Nanobody variants against the heterocyst frequency control protein PatD

Target, PatD from Cyanophyceae: MLLKFYHQSYQELLDRLLELQKQVLAKDIDMITIKSIYEQTQGIFQTQILRVRLDELDCNAHREADLFEIALIRSAQTEIHKNLRLLKTELLFLTTSRQTQTTEQRLKKVQEKVRELIGYSQAIISQLDQ

Starting nanobody (VHH): QLQLVESGGGLVQAGGSLRLSCTASGSVLLMGWFRQGPGKEREFVASIGYADGIKYYADSVKGRFTISRDNAKNTLYLQMNSLKSEDTAVYYCAAASFEGGGSGSRHWGKGTRVTVSS

Computed backbone of the complex, before any changes:
Amino acid sequence: MLLKFYHQSYQELLDRLLELQKQVLAKDIDMITIKSIYEQTQGIFQTQILRVRLDELDCNAHREADLFEIALIRSAQTEIHKNLRLLKTELLFLTTSRQTQTTEQRLKKVQEKVRELIGYSQAIISQLDQ
Amino acid sequence: QLQLVESGGGLVQAGGSLRLSCTASGSVLLMGWFRQGPGKEREFVASIGYADGIKYYADSVKGRFTISRDNAKNTLYLQMNSLKSEDTAVYYCAAASFEGGGSGSRHWGKGTRVTVSS
Repeated sequence: MLLKFYHQSYQELLDRLLELQKQVLAKDIDMITIKSIYEQTQGIFQTQILRVRLDELDCNAHREADLFEIALIRSAQTEIHKNLRLLKTELLFLTTSRQTQTTEQRLKKVQEKVRELIGYSQAIISQLDQ
Repeated sequence: QLQLVESGGGLVQAGGSLRLSCTASGSVLLMGWFRQGPGKEREFVASIGYADGIKYYADSVKGRFTISRDNAKNTLYLQMNSLKSEDTAVYYCAAASFEGGGSGSRHWGKGTRVTVSS
């Protein structure tokens, strides 16, 4: 039951990240839309994922996850938490950049962070599908 | 393809100590140890997260085994103290990474044998 809610929450996170990826790869980026999707993504993570205590995933009741699976999910969640904070910083830098070369460099960093977040989210979803 | 190379197994008397090592060839999200005793199923022993350093132990080894990692060498260690005959097993290094596709597959080493004599 708790793992199903957790799985659904990560699917929602991934869906928002995929939409964010589409926006940051667009020919003409829309910073208002990008910031809105980022805030939705952060909201899902804070309210639906980070509030779930991983030690509450009961390994004894029905073995919904084993200890290695829990450790993997915790490791990926830590990377997602870190990279969401870094992405916020890169979006701020992108918003304030004024030179074309700097803007292009900041956009590439944003794209890299979004790609990494998608990868971590997909890894968790794949593990939970087992 | 991620490769895991174990070492450190051997014969030891009950109450003794051994240190296992496992070197990974690429980036990992998590590394850990499993073991399989004679006639038994493979069981989790310990794990350590790559980024967060958080450690997990099976109840049967808590207080006796210590998992650690050297990030510079990409090497996982298992210090096994106060060994008992029931610790006799083949010990397998395990890792999880993004590089093996998205299906959540675990990567395994070949195993290293630990025999605890009375």

Numbering is sequential along each chain and follows no antibody scheme. The site is a helical surface of PatD. In the starting design, binder residues L30, F34, F44, S47, A94, A96 and R106 gather around target F68. Binder L29 lies against target L72, S75, A76 and Y120, binder Y56 meets target A71 and R74, and binder F98 covers target G119 and Y120.

All structures and outcomes here come from computation, and none is measured. Each mutant is made from, and compared with, the best design so far, called the parent.

1. L30->V increases predicted affinity. Valine is one carbon smaller than leucine but touches the same target residues, F68, A71 and L72. The contacts change elsewhere: the backbones of binder Y50 and A51 gain hydrogen bonds to target S75, A51 also settles against that serine, and binder D52 loses its hydrogen bond to target T78. The shorter side chain may let the neighboring loop sit closer to the helix. This mutant becomes the parent.

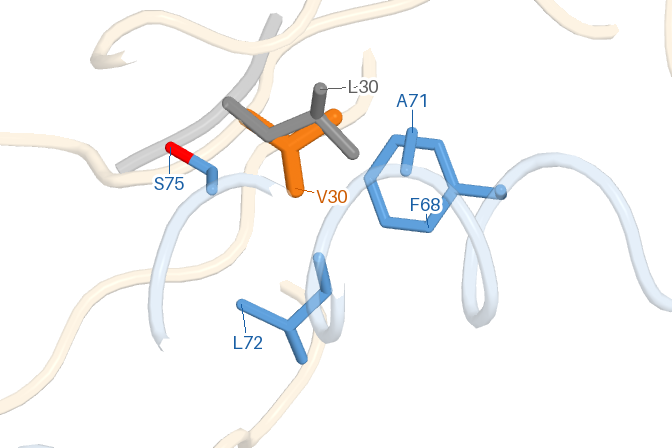
L30->V beside target F68, A71, L72 and S75, with the old side chain in gray, the new one in orange and target residues in blue. Here and below, any dashes link polar atoms that lie close in one sampled model; some don't hold up in repeat predictions, and the text doesn't count them.

2. S47->Y with A95->T is predicted to impair binding severely. In the parent, binder S47 only grazes target L67, F68 and A71, and binder A95 grazes F68. The mutant cannot be placed on the target with confidence, so its contacts are unknown. Larger side chains may crowd the space around target F68, but neither edit is tested alone.

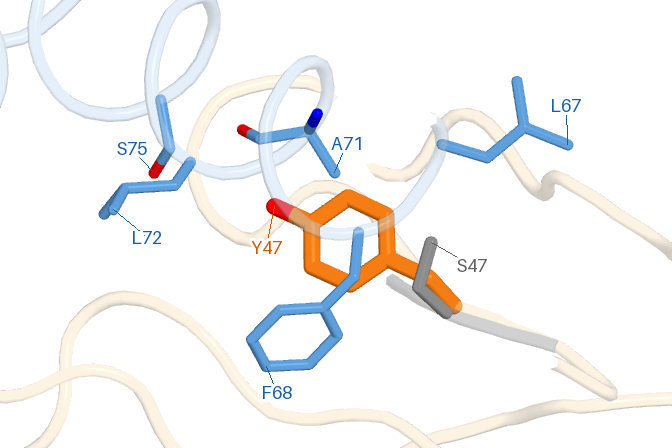
S47->Y, with the mutant laid onto the parent's pose, near target L67, F68, A71, L72 and S75.

3. L29->I with G104->H leaves predicted affinity about the same. Isoleucine keeps the contacts with target L72 and A76 and the backbone hydrogen bond to target S75, while trading packing against target Y120 for packing against S75. Histidine rests on target Q127, which glycine scarcely reaches. The exchange brings no net benefit, and the parent stays.

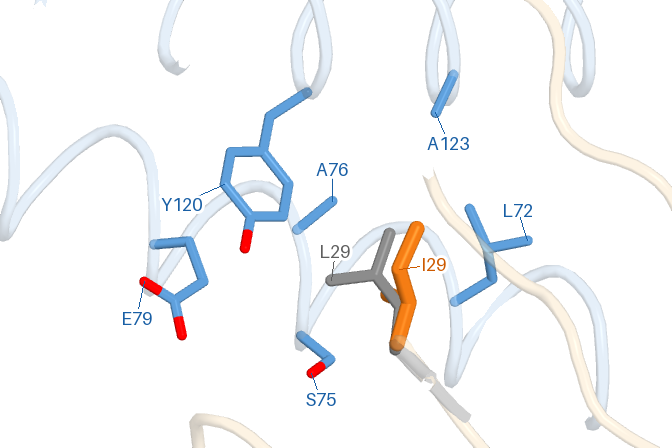
L29->I among target L72, S75, A76, E79, Y120 and A123.

4. Y50->W is predicted to be harmless, with no clear gain. Binder Y50 hydrogen-bonds to target S75 through its backbone, whereas W50 only brushes that serine. Neither ring packs firmly against the target, which may explain the tolerance. The edit is not kept.

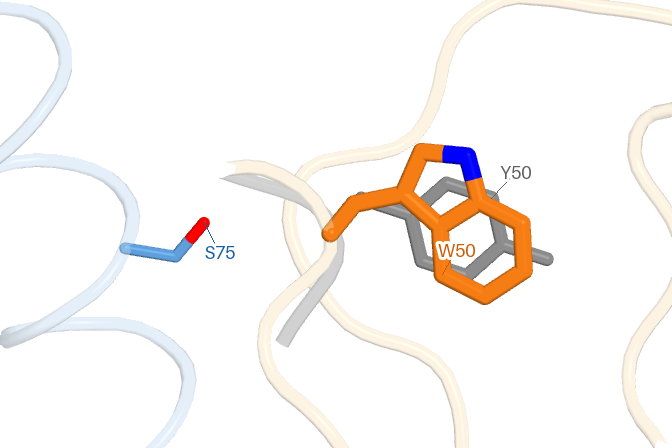
Y50->W next to target S75.

5. The mutant carrying I54->T and A94->G underperforms in silico. Binder position 54 makes only marginal contact with target R74 before and after. Glycine at 94 removes a methyl group that lies against target F68, and binder A51 loses its backbone hydrogen bond to target S75. Looser packing around F68 is a plausible cause, although the two edits are not separated.

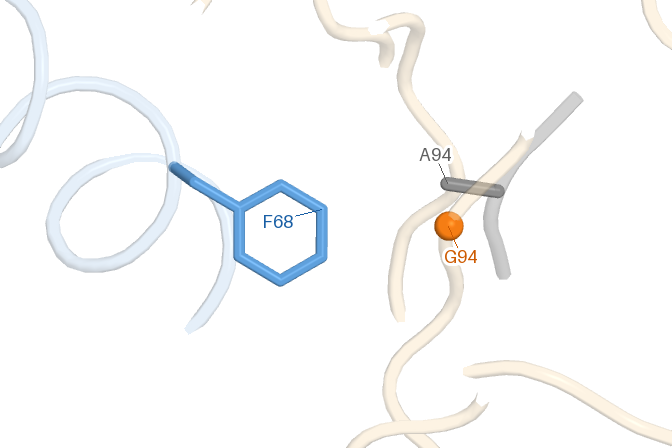
A94->G next to target F68.

6. Y56->Q with S103->I is about level with the parent by the score. Binder Y56 lies across target L67, A71 and R74 and hydrogen-bonds to target D58, while glutamine only skims L67 and R74. Binder position 103 stays peripheral. Binder I54 gains contact with target R74, but binder V30 loses target A71 and binder Y50 loses its bond to target S75. The contacts do not explain why these losses cost so little. Neither edit is retained.

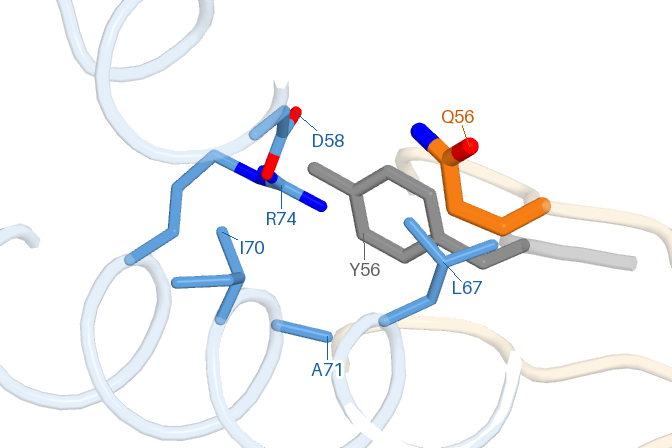
Y56->Q with target D58, L67, I70, A71 and R74.

7. With L29->I and G102->L, predicted affinity decreases. Isoleucine preserves the contacts of binder L29 and adds packing against target S75. Binder G102 forms a backbone hydrogen bond to target Q122, whereas leucine there makes no lasting contact. Because L29->I is tolerated in mutant 3, G102->L is the likelier cause, perhaps because glycine allows a loop shape that leucine disfavors.

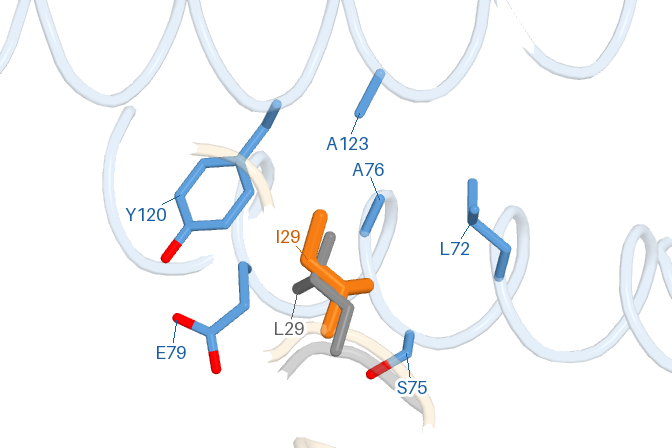
L29->I shown with target L72, S75, A76, E79, Y120 and A123.

8. A96->V together with F98->P outperforms the parent in silico. Binder A96 contacts target L72, and the larger valine also reaches target F68 and Q127. Proline at 98 gives up target G119 but holds target Y120. Binder R106 gains a hydrogen bond to target Q127, while binder Y56 loses its bond to target D58. Valine may fill a gap and proline may stiffen the loop, but their shares are unknown. Both edits pass into the new parent.

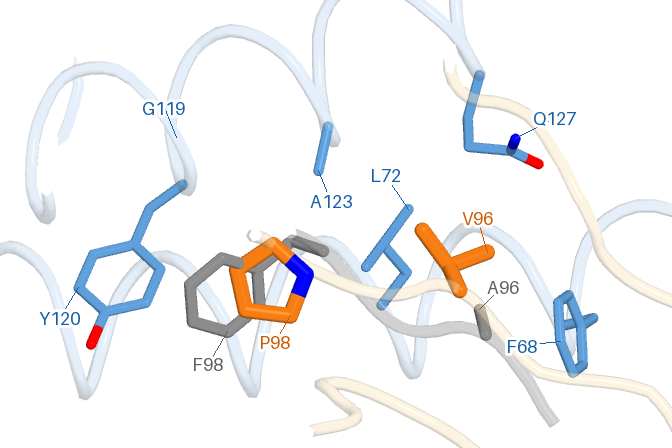
A96->V and F98->P with target F68, L72, G119, Y120, A123 and Q127.

9. G32->Y with G49->L is inferior by the score. Both glycines are only just in contact with the target. The new tyrosine presses against target F68 and A71 and hydrogen-bonds to the F68 backbone, and the leucine meets target A71, R74 and S75. Binder L29 and P98 also reach target E79 and G119, respectively. However, binder V30 loses target F68, and binder L29 and Y50 lose their backbone bonds to target S75. The added bulk appears to displace interactions worth more than those it creates.

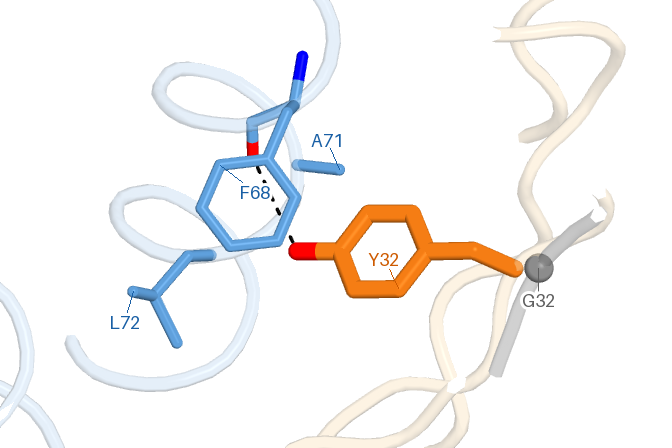
G32->Y beside target F68, A71 and L72.

10. L29->G is predicted to be very harmful. In the parent, this leucine bridges target L72, A76 and Y120 while its backbone bonds to target S75. With glycine, no reliable arrangement of the complex emerges. As a single edit, it points to binder L29 as a hydrophobic anchor, although added backbone flexibility may also contribute.

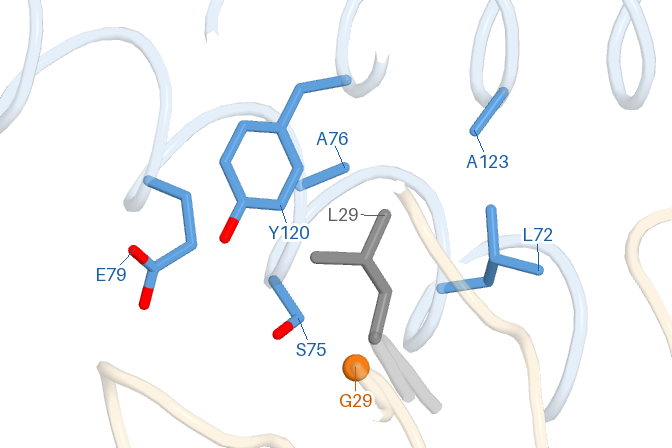
L29->G among target L72, S75, A76, E79, Y120 and A123.

11. Predicted affinity decreases sharply with G32->F and P98->I. Phenylalanine adds packing against target F68, and isoleucine touches target Y120 as proline does. Binder V30, however, loses target F68 and A71, and binder L29 loses its backbone bond to target S75. The resemblance to mutant 9 suggests that a ring at binder position 32 competes with V30, but the removal of proline may matter too.

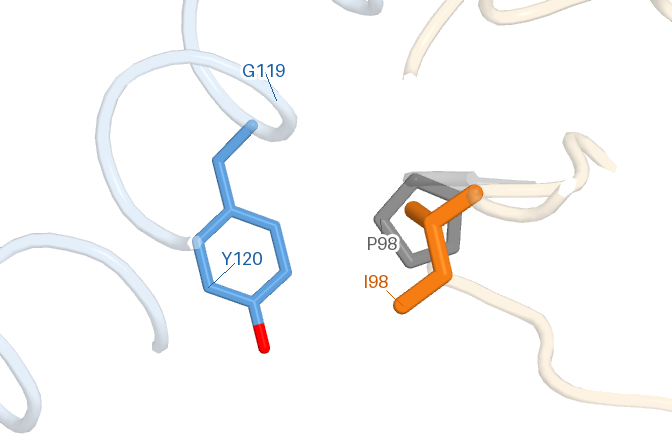
P98->I beside target G119 and Y120.

12. Y50->R with R106->L underperforms in silico by a wide margin. Arginine at 50 keeps the backbone bond to target S75 and adds a salt bridge to target E79. Leucine at 106 still touches target F68 but cannot form the salt bridge to target E69 or the hydrogen bond to target Q127. Binder A51 also loses its hold on target S75, and binder V96 on Q127. The polar contacts of R106 may be worth more than the new salt bridge, though neither edit is isolated.

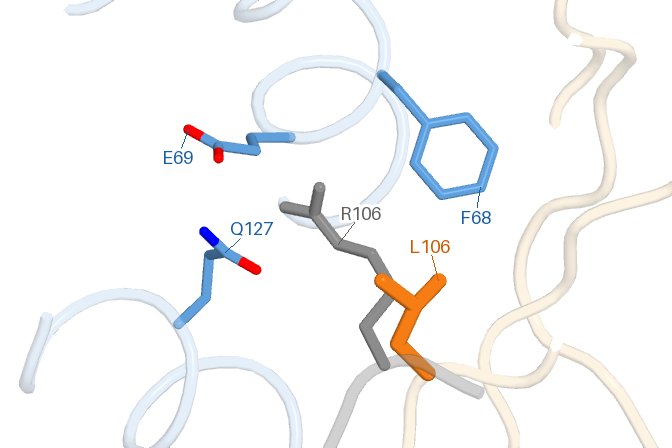
R106->L with target F68, E69 and Q127.

13. Y50->W with K55->T is predicted to improve binding. Tryptophan here retains the backbone bond to target S75, and binder position 55 has no persistent target contact as either residue. Binder S47 gains a hydrogen bond to the backbone of target L67. Y50->W alone is neutral on an earlier parent in mutant 4, so the gain could reflect an indirect effect of K55->T, the changed background or the combination. Both edits are carried forward.

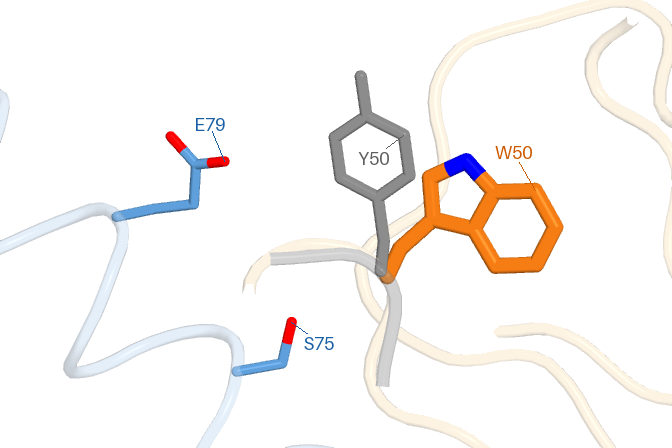
Y50->W near target S75 and E79.

14. S47->V makes no clear difference to predicted affinity. Valine lacks the hydroxyl of serine, and the bond to the target L67 backbone disappears, but contact with target F68 persists and extends to target A71. Binder F44 loses target F68, and binder Y56 loses a hydrogen bond to target R74. The new hydrophobic contact may offset these losses. The parent keeps serine.

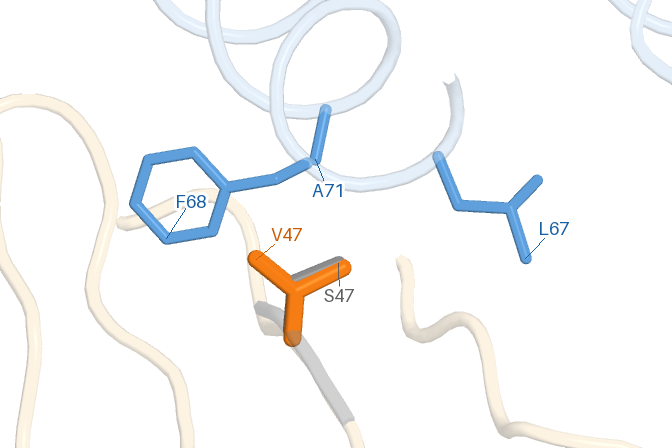
S47->V beside target L67, F68 and A71.

15. The pair V96->L and P98->L is far inferior by the score. Leucine at 96 keeps target F68 and L72 but loses target Q127, and leucine at 98 touches target G119 as well as Y120. Binder I54 gains target R74, but binder L29 loses target A76, and the hydrogen bonds from binder S47 to target L67 and from binder W50 to target S75 break. Such scattered losses suggest that extra bulk or a looser loop shifts the whole binder.

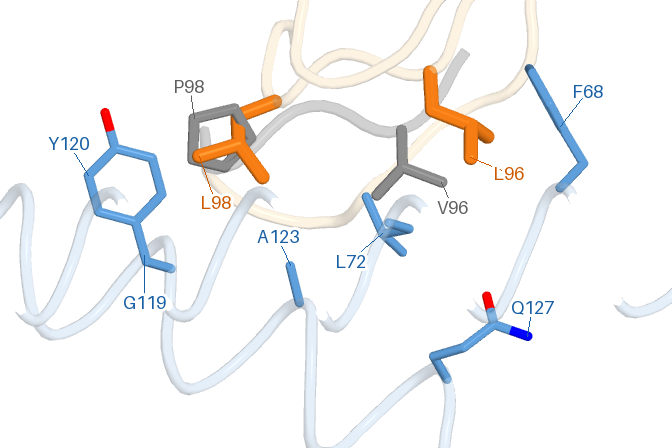
V96->L and P98->L with target F68, L72, G119, Y120, A123 and Q127.

16. D52->E with P98->Q is predicted to impair binding greatly. Binder D52 rests on target S75. The longer glutamate instead contacts target E79 and K82, bonds to E79 through its backbone and forms a salt bridge with target K113, but it also approaches the like charge of target E116. Glutamine at 98 loses target Y120 and finds no stable replacement. Either the repulsion or the loss of proline could account for the result.

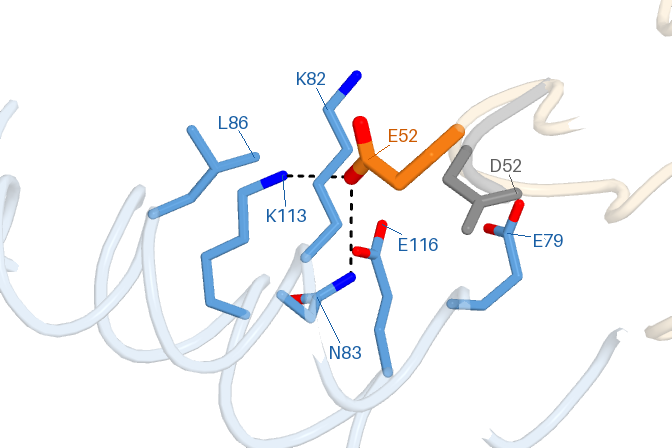
D52->E, with the parent laid onto the mutant's pose, near target E79, K82, N83, L86, K113 and E116.

The best design overall is mutant 13, which carries L30->V, Y50->W, K55->T, A96->V and F98->P. It far outperforms the starting design in silico, and its interface is modelled with confidence.

Final nanobody: QLQLVESGGGLVQAGGSLRLSCTASGSVLVMGWFRQGPGKEREFVASIGWADGITYYADSVKGRFTISRDNAKNTLYLQMNSLKSEDTAVYYCAAVSPEGGGSGSRHWGKGTRVTVSS

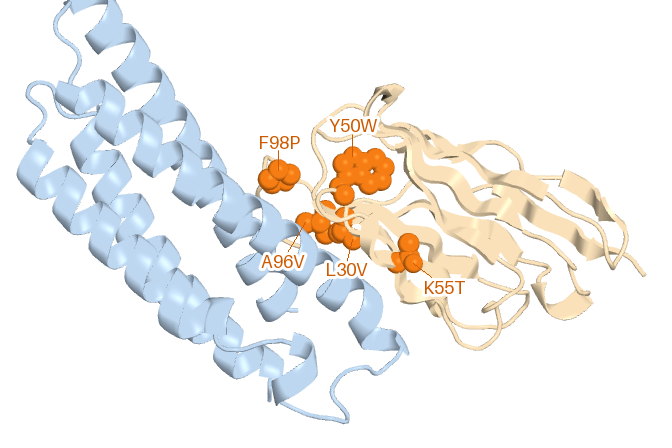
The final complex, with the target in pale blue, the binder in pale orange and the side chains that differ from the start as orange spheres.

The predictions favor a binder that encloses target F68 and L72 with closely fitted, mostly hydrophobic side chains, supplied here by V30, F34, F44, A94 and V96. Binder position 29 calls for an aliphatic anchor against target L72 and A76, with leucine retained and isoleucine apparently tolerated. Proline is favored at binder position 98, against target Y120: every mutant replacing it fares far worse, although each carries a second edit. Arginine suits binder position 106, where it can both lie against target F68 and pair with target E69 and Q127.

The favored design also holds target S75 through the backbones of binder residues 29, 50 and 51. There is latitude on the binder for tyrosine or tryptophan at 50, serine or valine at 47, and apparently glutamine at 56. The predictions argue against glycine at binder position 29 and, on the weaker evidence of paired edits, against glycine at 94, glutamate at 52, leucine at 96, 102 or 106, and bulky residues at 32, 47 or 49. Added contacts tend not to improve predicted binding when they disturb the fit around target F68 and the hydrogen bonds to target S75.